Questions and answers on a small binder for a DUF86 domain protein

How does the starting design sit on its target? The target is a DUF86 domain-containing protein, and the binder is a 74-residue miniprotein that lies mainly against the target's helices through its own first and third helices, with help from the loop after the first. Everything said here about structure or binding comes from a computational model; it is plausible, but no experiment has checked it.

The target sequence is: MSKKGREITDYLNDILGSINDVKEFVSGMTYDAFAADKKTVNAVIRSLEVLGEATKHVPASFRNRHPNIPWNKMAGMRDVLIHDYMGVDLKTVWKVAQERLPEIKPLVEGVVSEKGNE

The starting design is: QDDPSTPAGRRRQFRRMRNTVNYQAFATGAEIPDIGAGDDDDAAEADLAQLTDEQYAYYRRQYLAYLRRRRAAQ

Structure prediction before any mutation:
Amino acid sequence: MSKKGREITDYLNDILGSINDVKEFVSGMTYDAFAADKKTVNAVIRSLEVLGEATKHVPASFRNRHPNIPWNKMAGMRDVLIHDYMGVDLKTVWKVAQERLPEIKPLVEGVVSEKGNE
Amino acid sequence: QDDPSTPAGRRRQFRRMRNTVNYQAFATGAEIPDIGAGDDDDAAEADLAQLTDEQYAYYRRQYLAYLRRRRAAQ
């Protein structure tokens, strides 16, 4: 299917899938273990890029109906992670993975569940 | 580097600063001041030529503070 046929729920599920993937990838790790594991670092960064890109595709009218989700903060992650000329800030990546994604996961799940009932 | 003396260079520099500041606010849980649009808002790219000097200066200050913190952590 072309990208033109994608619905809002497809992008919301991409966000959720990325959150779940990051949770799995870093499960049981310390920061030092994470920072030394290049495969895991790359997998997490890729998942955050997918999340940021999917967020950009959620329409502003829809985002305005769900202000409890930090859409503006989530948007643009892909561009920052790819284009940071000082190299990727792994402490920031770790904090997003460990603290922010678990906080937003139930909020996005609630939106997907509501959309499915409509 | 982008040349902020041109309108296109100024827009690219602003987007980079805004995206960086918003990403850092996401990581830390900080609030984003209500003075700018998100990266993908329909109106966000409509008229960066009308970006006020005050809005630009705010994001530039936050971005430079981030860079200083980043370098100090090295």
């Amino acid at each position: 299917m072309s990208k033109k046929g994608r619905e809002i729920t497809d992008y919301l599920n991409d966000i959720l899938g990325s959150i779940n993937d990051v949770k799995e990838f870093v499960s049981g790790m310390t920061y030092d273990a994470f920072a030394a594991d290049k495969k895991t670092v790359n997998a997490v960064i890729r998942s955050l890029e997918v999340l940021g890109e999917a967020t950009k595709h959620v329409p502003a009218s829809f985002r305005n109906r769900h202000p409890n989700i930090p859409w503006n903060k989530m948007a643009g992650m892909r561009d920052v992670l790819i284009h940071d000329y000082m190299g990727v800030d792994l402490k920031t990546v770790w904090k997003v993975a460990q603290e922010r994604l678990p906080e937003i996961k139930p909020l996005v799940e609630g939106v997907v569940s509501e959309k499915g009932n409509e | 580097q982008d040349d902020p003396s041109t309108p296109a260079g100024r827009r690219r520099q602003f987007r980079r600063m805004r995206n960086t500041v918003n990403y850092q606010a996401f990581a830390t849980g900080a609030e984003i001041p209500d003075i700018g649009a998100g990266d993908d808002d329909d109106a966000a790219e409509a008229d960066l030529a009308q970006l006020t000097d005050e809005q630009y200066a705010y994001y530039r200050r936050q971005y430079l503070a981030y860079l200083r913190r980043r370098r100090a952590a090295q």

In the modelled complex, the binder's Phe26, on helix 1, has the widest set of contacts, packing against Pro70, Lys73, Met74, Met77, Val96, Arg100, Leu101 and Ile104 of the target. Nearby on the same helix, Tyr23 packs on the target's Met77, Val80, Leu81 and Thr92. On helix 3, the binder's Arg70 forms a salt bridge with the target's Asp84, and in the loop the binder's Asp39 pairs with the target's Lys56. Each swap below is made on the working design, meaning the best one so far by prediction. A swap predicted to improve binding is carried forward; any other is dropped.

If we introduce the swap phenylalanine 26 to glutamate, should we expect the binder to improve? No, a large decline in binding is predicted, and the working design stays as it is. Phe26 sits on helix 1 of the binder and packs on a broad, mostly nonpolar patch of the target that includes Met74, Met77, Val96 and Ile104. With glutamate there, the model no longer settles on a trustworthy placement, so no new contacts can be read. The likely reason is that a smaller, charged side chain cannot replace a large nonpolar one on this patch.

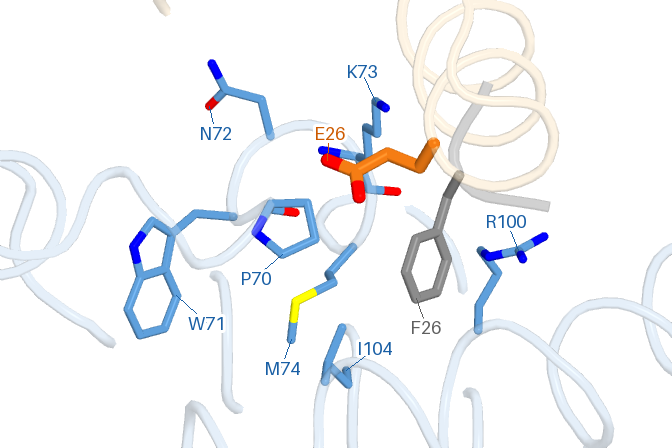
Close-up of phenylalanine 26 to glutamate, laid onto the earlier design's pose, with the old side chain in gray, the new one in orange and target residues including Lys73, Met74, Arg100 and Ile104 in blue. Only one of the repeated predictions is pictured each time, with dashes for its possible hydrogen bonds; the text goes by what most predictions agree on, which may be fewer bonds.

Does alanine 27 to phenylalanine leave the target bound more firmly than the working design does? No, far less firmly, according to the prediction, and the swap is dropped. Ala27 is the next residue along helix 1, and its backbone hydrogen-bonds to the target's Arg100. Once phenylalanine takes its place, the predicted complex becomes too uncertain to say whether that bond survives. A plausible reading is that this spot, close to the target, has little room for a bulky side chain.

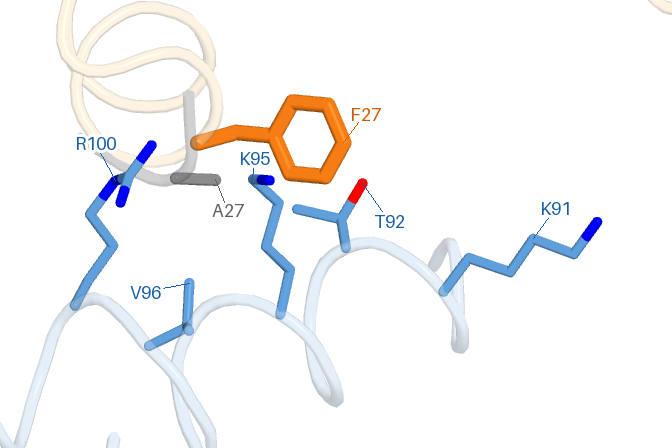
Close-up of alanine 27 to phenylalanine, with the target's Lys91, Thr92, Lys95, Val96 and Arg100 drawn.

Assuming the aspartate 40 to glutamate design were built, would it beat the working design at binding the target? Probably not; the two are predicted to be about even, so the working design is kept. Asp40 lies in the binder's loop, next to the Asp39 that pairs with the target's Lys56, but it has no lasting contact with the target itself, and neither does the glutamate. Elsewhere, the binder's Ile32 loses its packing on the target's Lys73. The small effect probably reflects how alike the two residues are: both carry a negative charge, and they differ only modestly in length.

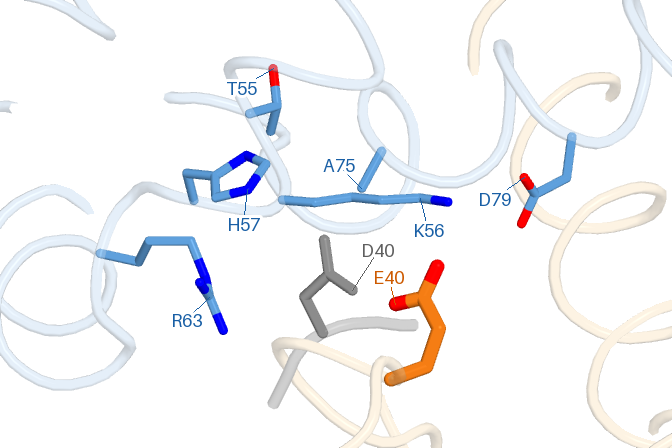
Close-up of aspartate 40 to glutamate, with target residues including Lys56, Arg63, Ala75 and Asp79 drawn.

If arginine 70 becomes glutamate, should we expect a better binder? No, a plain decline is predicted, and the swap is not kept. Arg70 is on helix 3 of the binder, where it forms a salt bridge with the target's Asp84, hydrogen-bonds to the backbone of the target's Met86 and Gly87, and packs on Met86 and Asp89. With glutamate, the model offers no dependable pose from which to read replacements. Glutamate's negative charge cannot make the salt bridge to Asp84, which probably accounts for at least part of the loss.

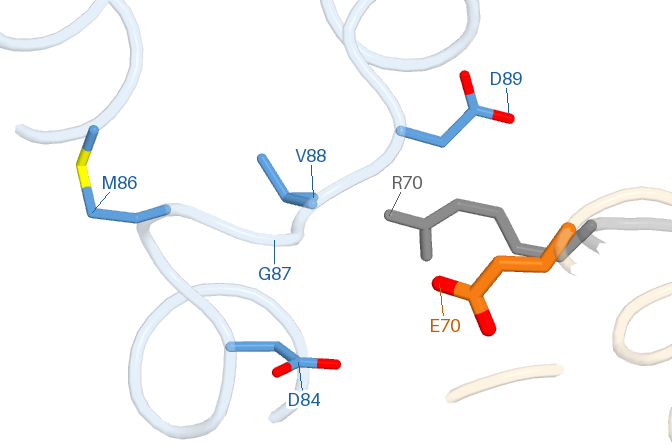
Close-up of arginine 70 to glutamate, with the target's Asp84, Met86, Gly87, Val88 and Asp89 drawn.

I'm curious whether isoleucine 32 to threonine holds the target more tightly than the working design does. It is predicted to hold it just as tightly, no more and no less, so the working design is unchanged. Ile32 is in the loop after helix 1 and packs on the target's Lys73. Threonine, smaller and more polar, keeps only a marginal contact with that lysine. The modelled binding seems to depend little on this contact, perhaps because it involves a single target residue.

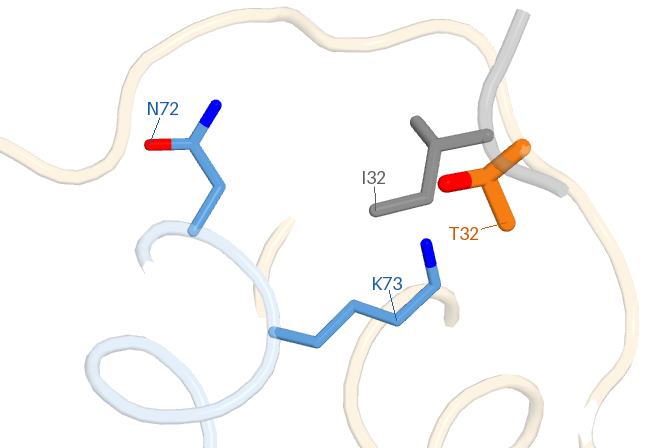
Close-up of isoleucine 32 to threonine, with the target's Asn72 and Lys73 drawn.

Suppose arginine 70 is changed to serine instead: would that design outdo the working one? Most likely not; it is predicted to fall far short, and arginine stays. The contacts at stake are the same as before: the salt bridge to the target's Asp84, the hydrogen bonds to the backbone of Met86 and Gly87, and the packing on Met86 and Asp89. Again the model gives no pose firm enough to interpret. Serine is short and uncharged, so it brings no repulsion, yet the design still suffers. That suggests the loss of arginine's own charge and reach matters here.

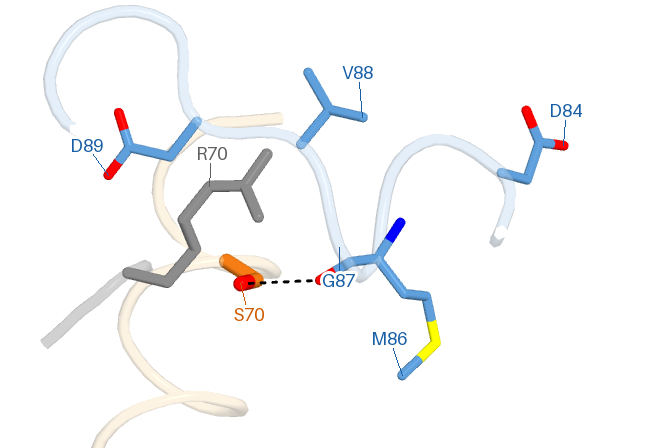
Close-up of arginine 70 to serine, with the target's Asp84, Met86, Gly87, Val88 and Asp89 drawn.

Should we expect an improvement from the swap threonine 20 to phenylalanine? Yes, a plain improvement is predicted, and phenylalanine 20 is carried forward into the working design. The residue is on helix 1, where threonine has only a fleeting contact with the target's Val80, and phenylalanine does little more. Other contacts shift in both directions. The binder's Asn19 now packs on the target's Asp79, and its Tyr66 on Asp84. Meanwhile Gln24 loses its hydrogen bond to Thr92, Asp39 its salt bridge with Lys56, and Arg70 its hydrogen bond to the backbone of Met86. These contacts do not explain the gain.

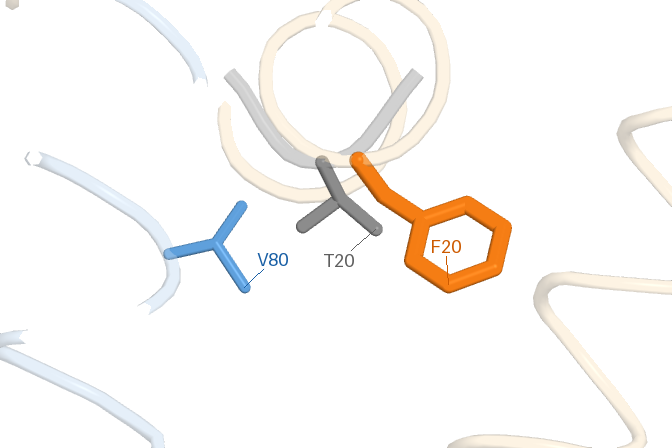
Close-up of threonine 20 to phenylalanine, with the target's Val80 drawn.

Would tyrosine 66 to phenylalanine, made on this updated design, grip the target more firmly? Yes, more firmly, the model predicts, and phenylalanine 66 joins the working design. Tyr66, on helix 3, hydrogen-bonds to the target's Asp84 and packs on it. Phenylalanine lacks the hydroxyl group and gives up the hydrogen bond, but it packs on Val80 and Gly87 as well as Asp84. The binder's Arg70 also gains packing on Asp84 and Met86, and its Ala73 on Met86. The wider packing may outweigh the lost hydrogen bond.

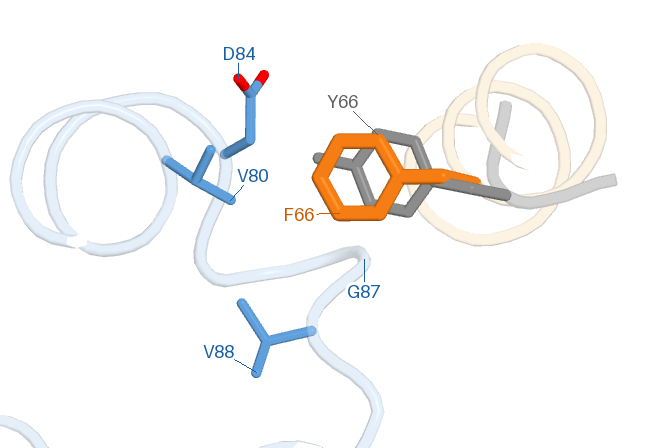
Close-up of tyrosine 66 to phenylalanine, with the target's Val80, Asp84, Gly87 and Val88 drawn.

Assuming phenylalanine 26 to alanine were built, would it beat the working design? Probably not; binding is predicted to be far weaker, and phenylalanine 26 remains. In the working design this side chain still spans the target's Pro70, Lys73, Met74, Met77, Val96, Arg100 and Ile104. With alanine, the modelled placement cannot be relied on. Alanine is nonpolar but small, so being nonpolar is apparently not enough at this position; the bulk of the side chain seems to be needed too.

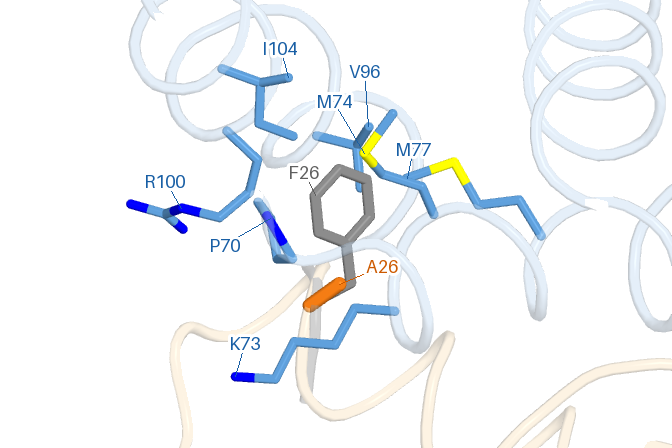
Close-up of phenylalanine 26 to alanine, with target residues including Met74, Met77, Val96 and Ile104 drawn.

If we introduce the swap asparagine 22 to leucine, should the binder improve? Yes, a large improvement is predicted, and leucine 22 is carried forward. Asn22 is on helix 1 and packs on the target's Asn72 and Lys73. Leucine keeps both contacts and adds Gly76, while the neighboring Ala25 of the binder loses its packing on Lys73. A nonpolar side chain probably suits this packed position better than asparagine's polar one.

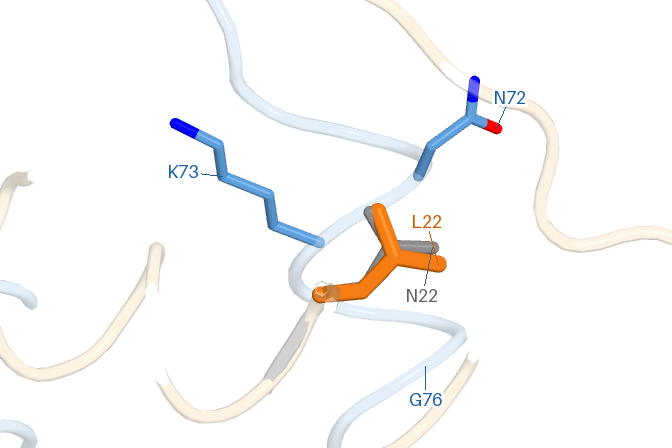
Close-up of asparagine 22 to leucine, with the target's Asn72, Lys73 and Gly76 drawn.

Does alanine 25 to serine leave the target held more firmly than the working design now does? No, just as firmly, by prediction, so alanine stays. This helix 1 residue has only a marginal contact with the target's Lys73, and serine's is equally slight. The two side chains are both small, which fits the lack of any meaningful change.

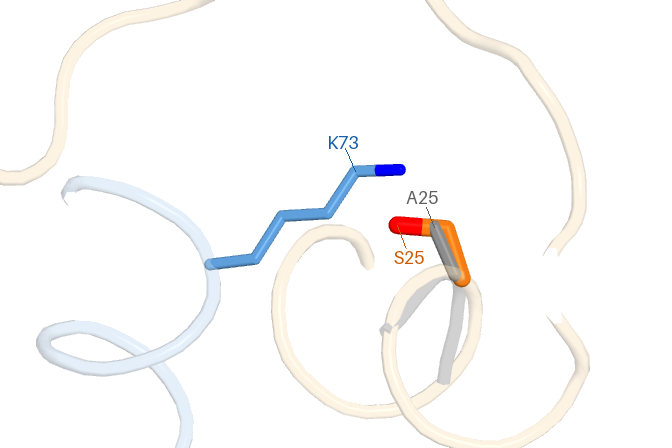
Close-up of alanine 25 to serine, with the target's Lys73 drawn.

Would a design with phenylalanine 14 changed to arginine come out ahead? Probably not; it is expected to bind about as well as the working design, which is kept. Phe14 is near the start of helix 1 and has no lasting contact with the target. Arginine, though long and positively charged, finds none either. With no partner on the target before or after, the swap has no direct route to changing the interface.

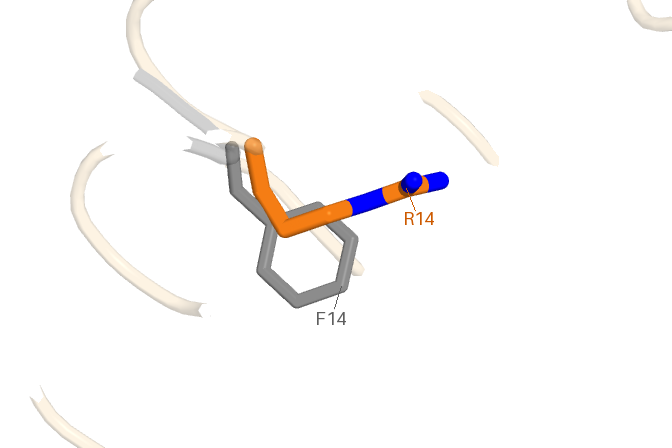
Close-up of phenylalanine 14 to arginine, with no target residue close enough to be drawn.

If threonine 52 is replaced by serine, should we expect a gain? No, no meaningful change in binding is predicted, and threonine is retained. Residue 52 lies in a loop of the binder and makes no steady contact with the target in either form. Serine is also a close relative of threonine, small and polar with a hydroxyl group, so an even result is unsurprising.

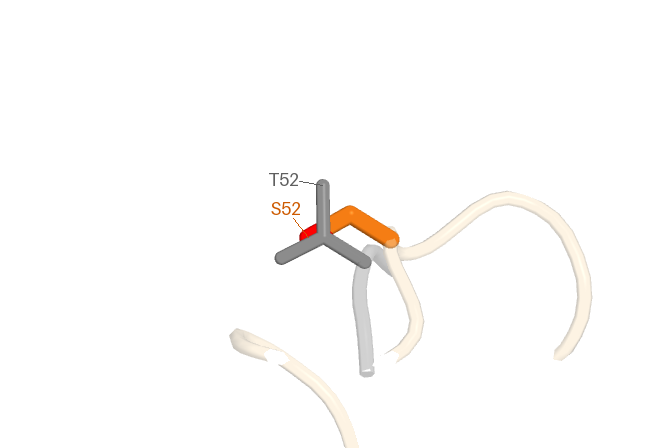
Close-up of threonine 52 to serine, with no target residue close enough to be drawn.

What about glutamine 13 to glutamate: does it bind the target better than the working design? By prediction it binds equally well, so nothing is carried forward. Gln13 is on helix 1, beside Phe14, and like that neighbor it has no lasting contact with the target. The swap adds a negative charge, but glutamate makes no steady contact either, and the charge is probably too far from the target to matter much.

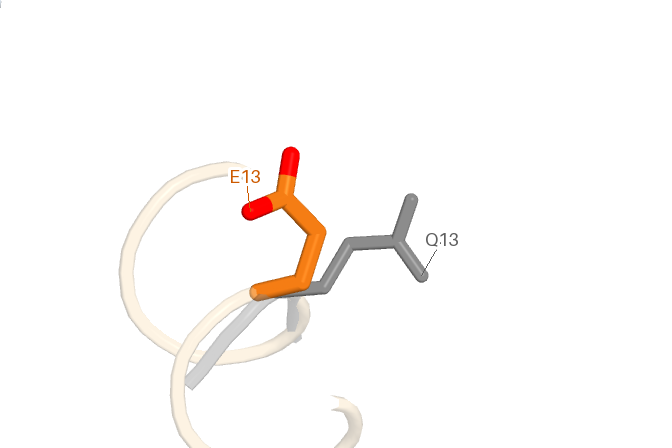
Close-up of glutamine 13 to glutamate, with no target residue close enough to be drawn.

Assuming leucine 22 to phenylalanine were built, would it surpass the working design? Probably not; a large loss of binding is predicted, and leucine 22 stays. Leucine packs on the target's Asn72, Lys73 and Gly76. Phenylalanine keeps the first two but loses Gly76, while the binder's Ala25 regains its packing on Lys73. Both side chains are nonpolar, so the difference more likely lies in size and shape, with the larger aromatic ring fitting less well.

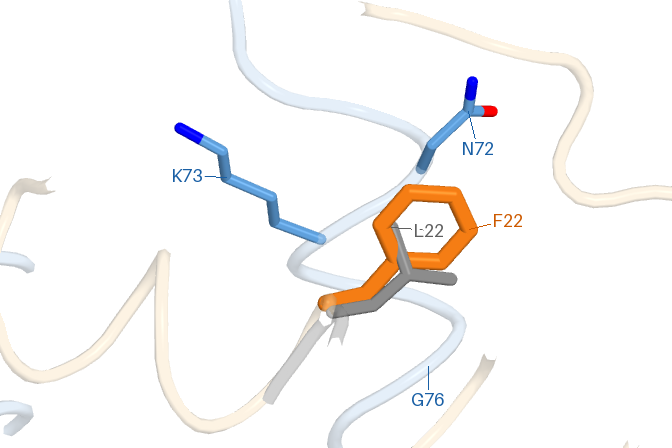
Close-up of leucine 22 to phenylalanine, with the target's Asn72, Lys73 and Gly76 drawn.

Should phenylalanine 66 to histidine be expected to help? No, the prediction shows no meaningful difference, and phenylalanine is kept. On helix 3, phenylalanine 66 packs on the target's Val80, Asp84 and Gly87. Histidine still packs on Asp84 and Gly87 and gains a hydrogen bond to Asp84, but it loses Val80. The polar contact gained and the nonpolar one lost may roughly cancel.

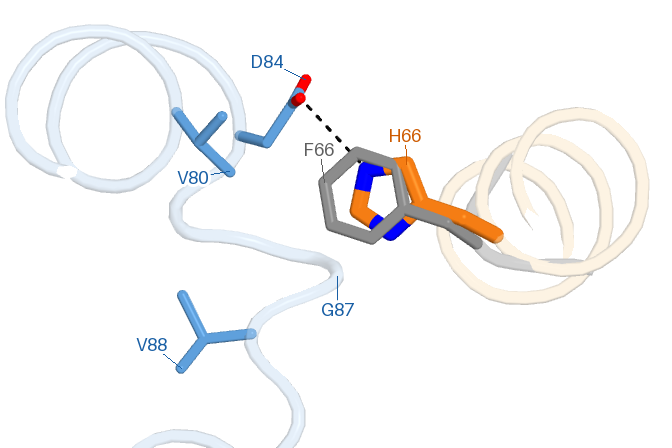
Close-up of phenylalanine 66 to histidine, with the target's Val80, Asp84, Gly87 and Val88 drawn.

Does glutamine 24 to arginine secure the target more tightly than the working design? No, about as tightly, the model suggests, so glutamine remains. Gln24 is on helix 1 and has only a slight contact with the target's Thr92. Arginine forms a hydrogen bond to that threonine, yet the predicted binding does not move. One added polar contact appears to count for little here.

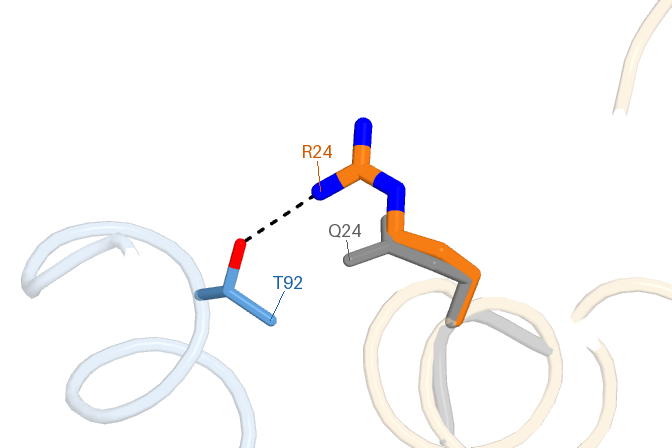
Close-up of glutamine 24 to arginine, with the target's Thr92 drawn.

Which design stands at the end? The best is the starting design with three swaps, threonine 20 to phenylalanine, tyrosine 66 to phenylalanine and asparagine 22 to leucine, and it is predicted to bind far better than the start.

The final design is: QDDPSTPAGRRRQFRRMRNFVLYQAFATGAEIPDIGAGDDDDAAEADLAQLTDEQYAYYRRQYLAFLRRRRAAQ

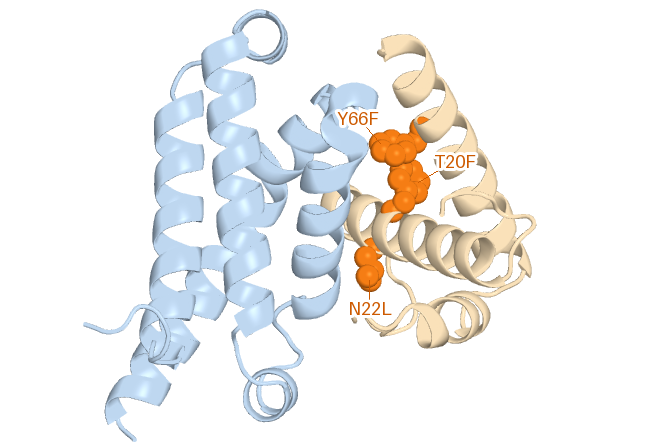
The whole final complex, with the target in pale blue, the binder in pale orange and the side chains that differ from the start shown as orange spheres.

What, then, does this target want from a binder? The predictions favor a large nonpolar side chain at binder position 26, set against the target's Met74, Met77, Val96 and Ile104. Phenylalanine does this well, while glutamate and alanine both cost a great deal. At position 22, facing Asn72, Lys73 and Gly76, they favor a nonpolar side chain of moderate size: leucine is far ahead of both asparagine and phenylalanine. Position 27, whose backbone bonds to Arg100, is best left small, since phenylalanine there is strongly disfavored.

On helix 3, the predictions favor arginine at position 70, where it meets the target's Asp84; neither a negative residue nor a small uncharged one replaces it. At position 66, phenylalanine is preferred to tyrosine, and histidine does about as well as phenylalanine, so packing and polar contact can apparently be traded there. Phenylalanine is also favored over threonine at position 20, though the contacts leave the reason open.

Other positions are more forgiving of the swaps tried. Positions 13, 14, 40 and 52 have no steady contact with the target, and changes there make little predicted difference. The same holds for the single swaps at 24, 25 and 32, which alter only minor contacts. What to avoid, then, is charge or lost bulk at 26, extra bulk at 22 or 27, and the loss of arginine at 70. A new hydrogen bond is no guarantee of a gain, as positions 24 and 66 both show.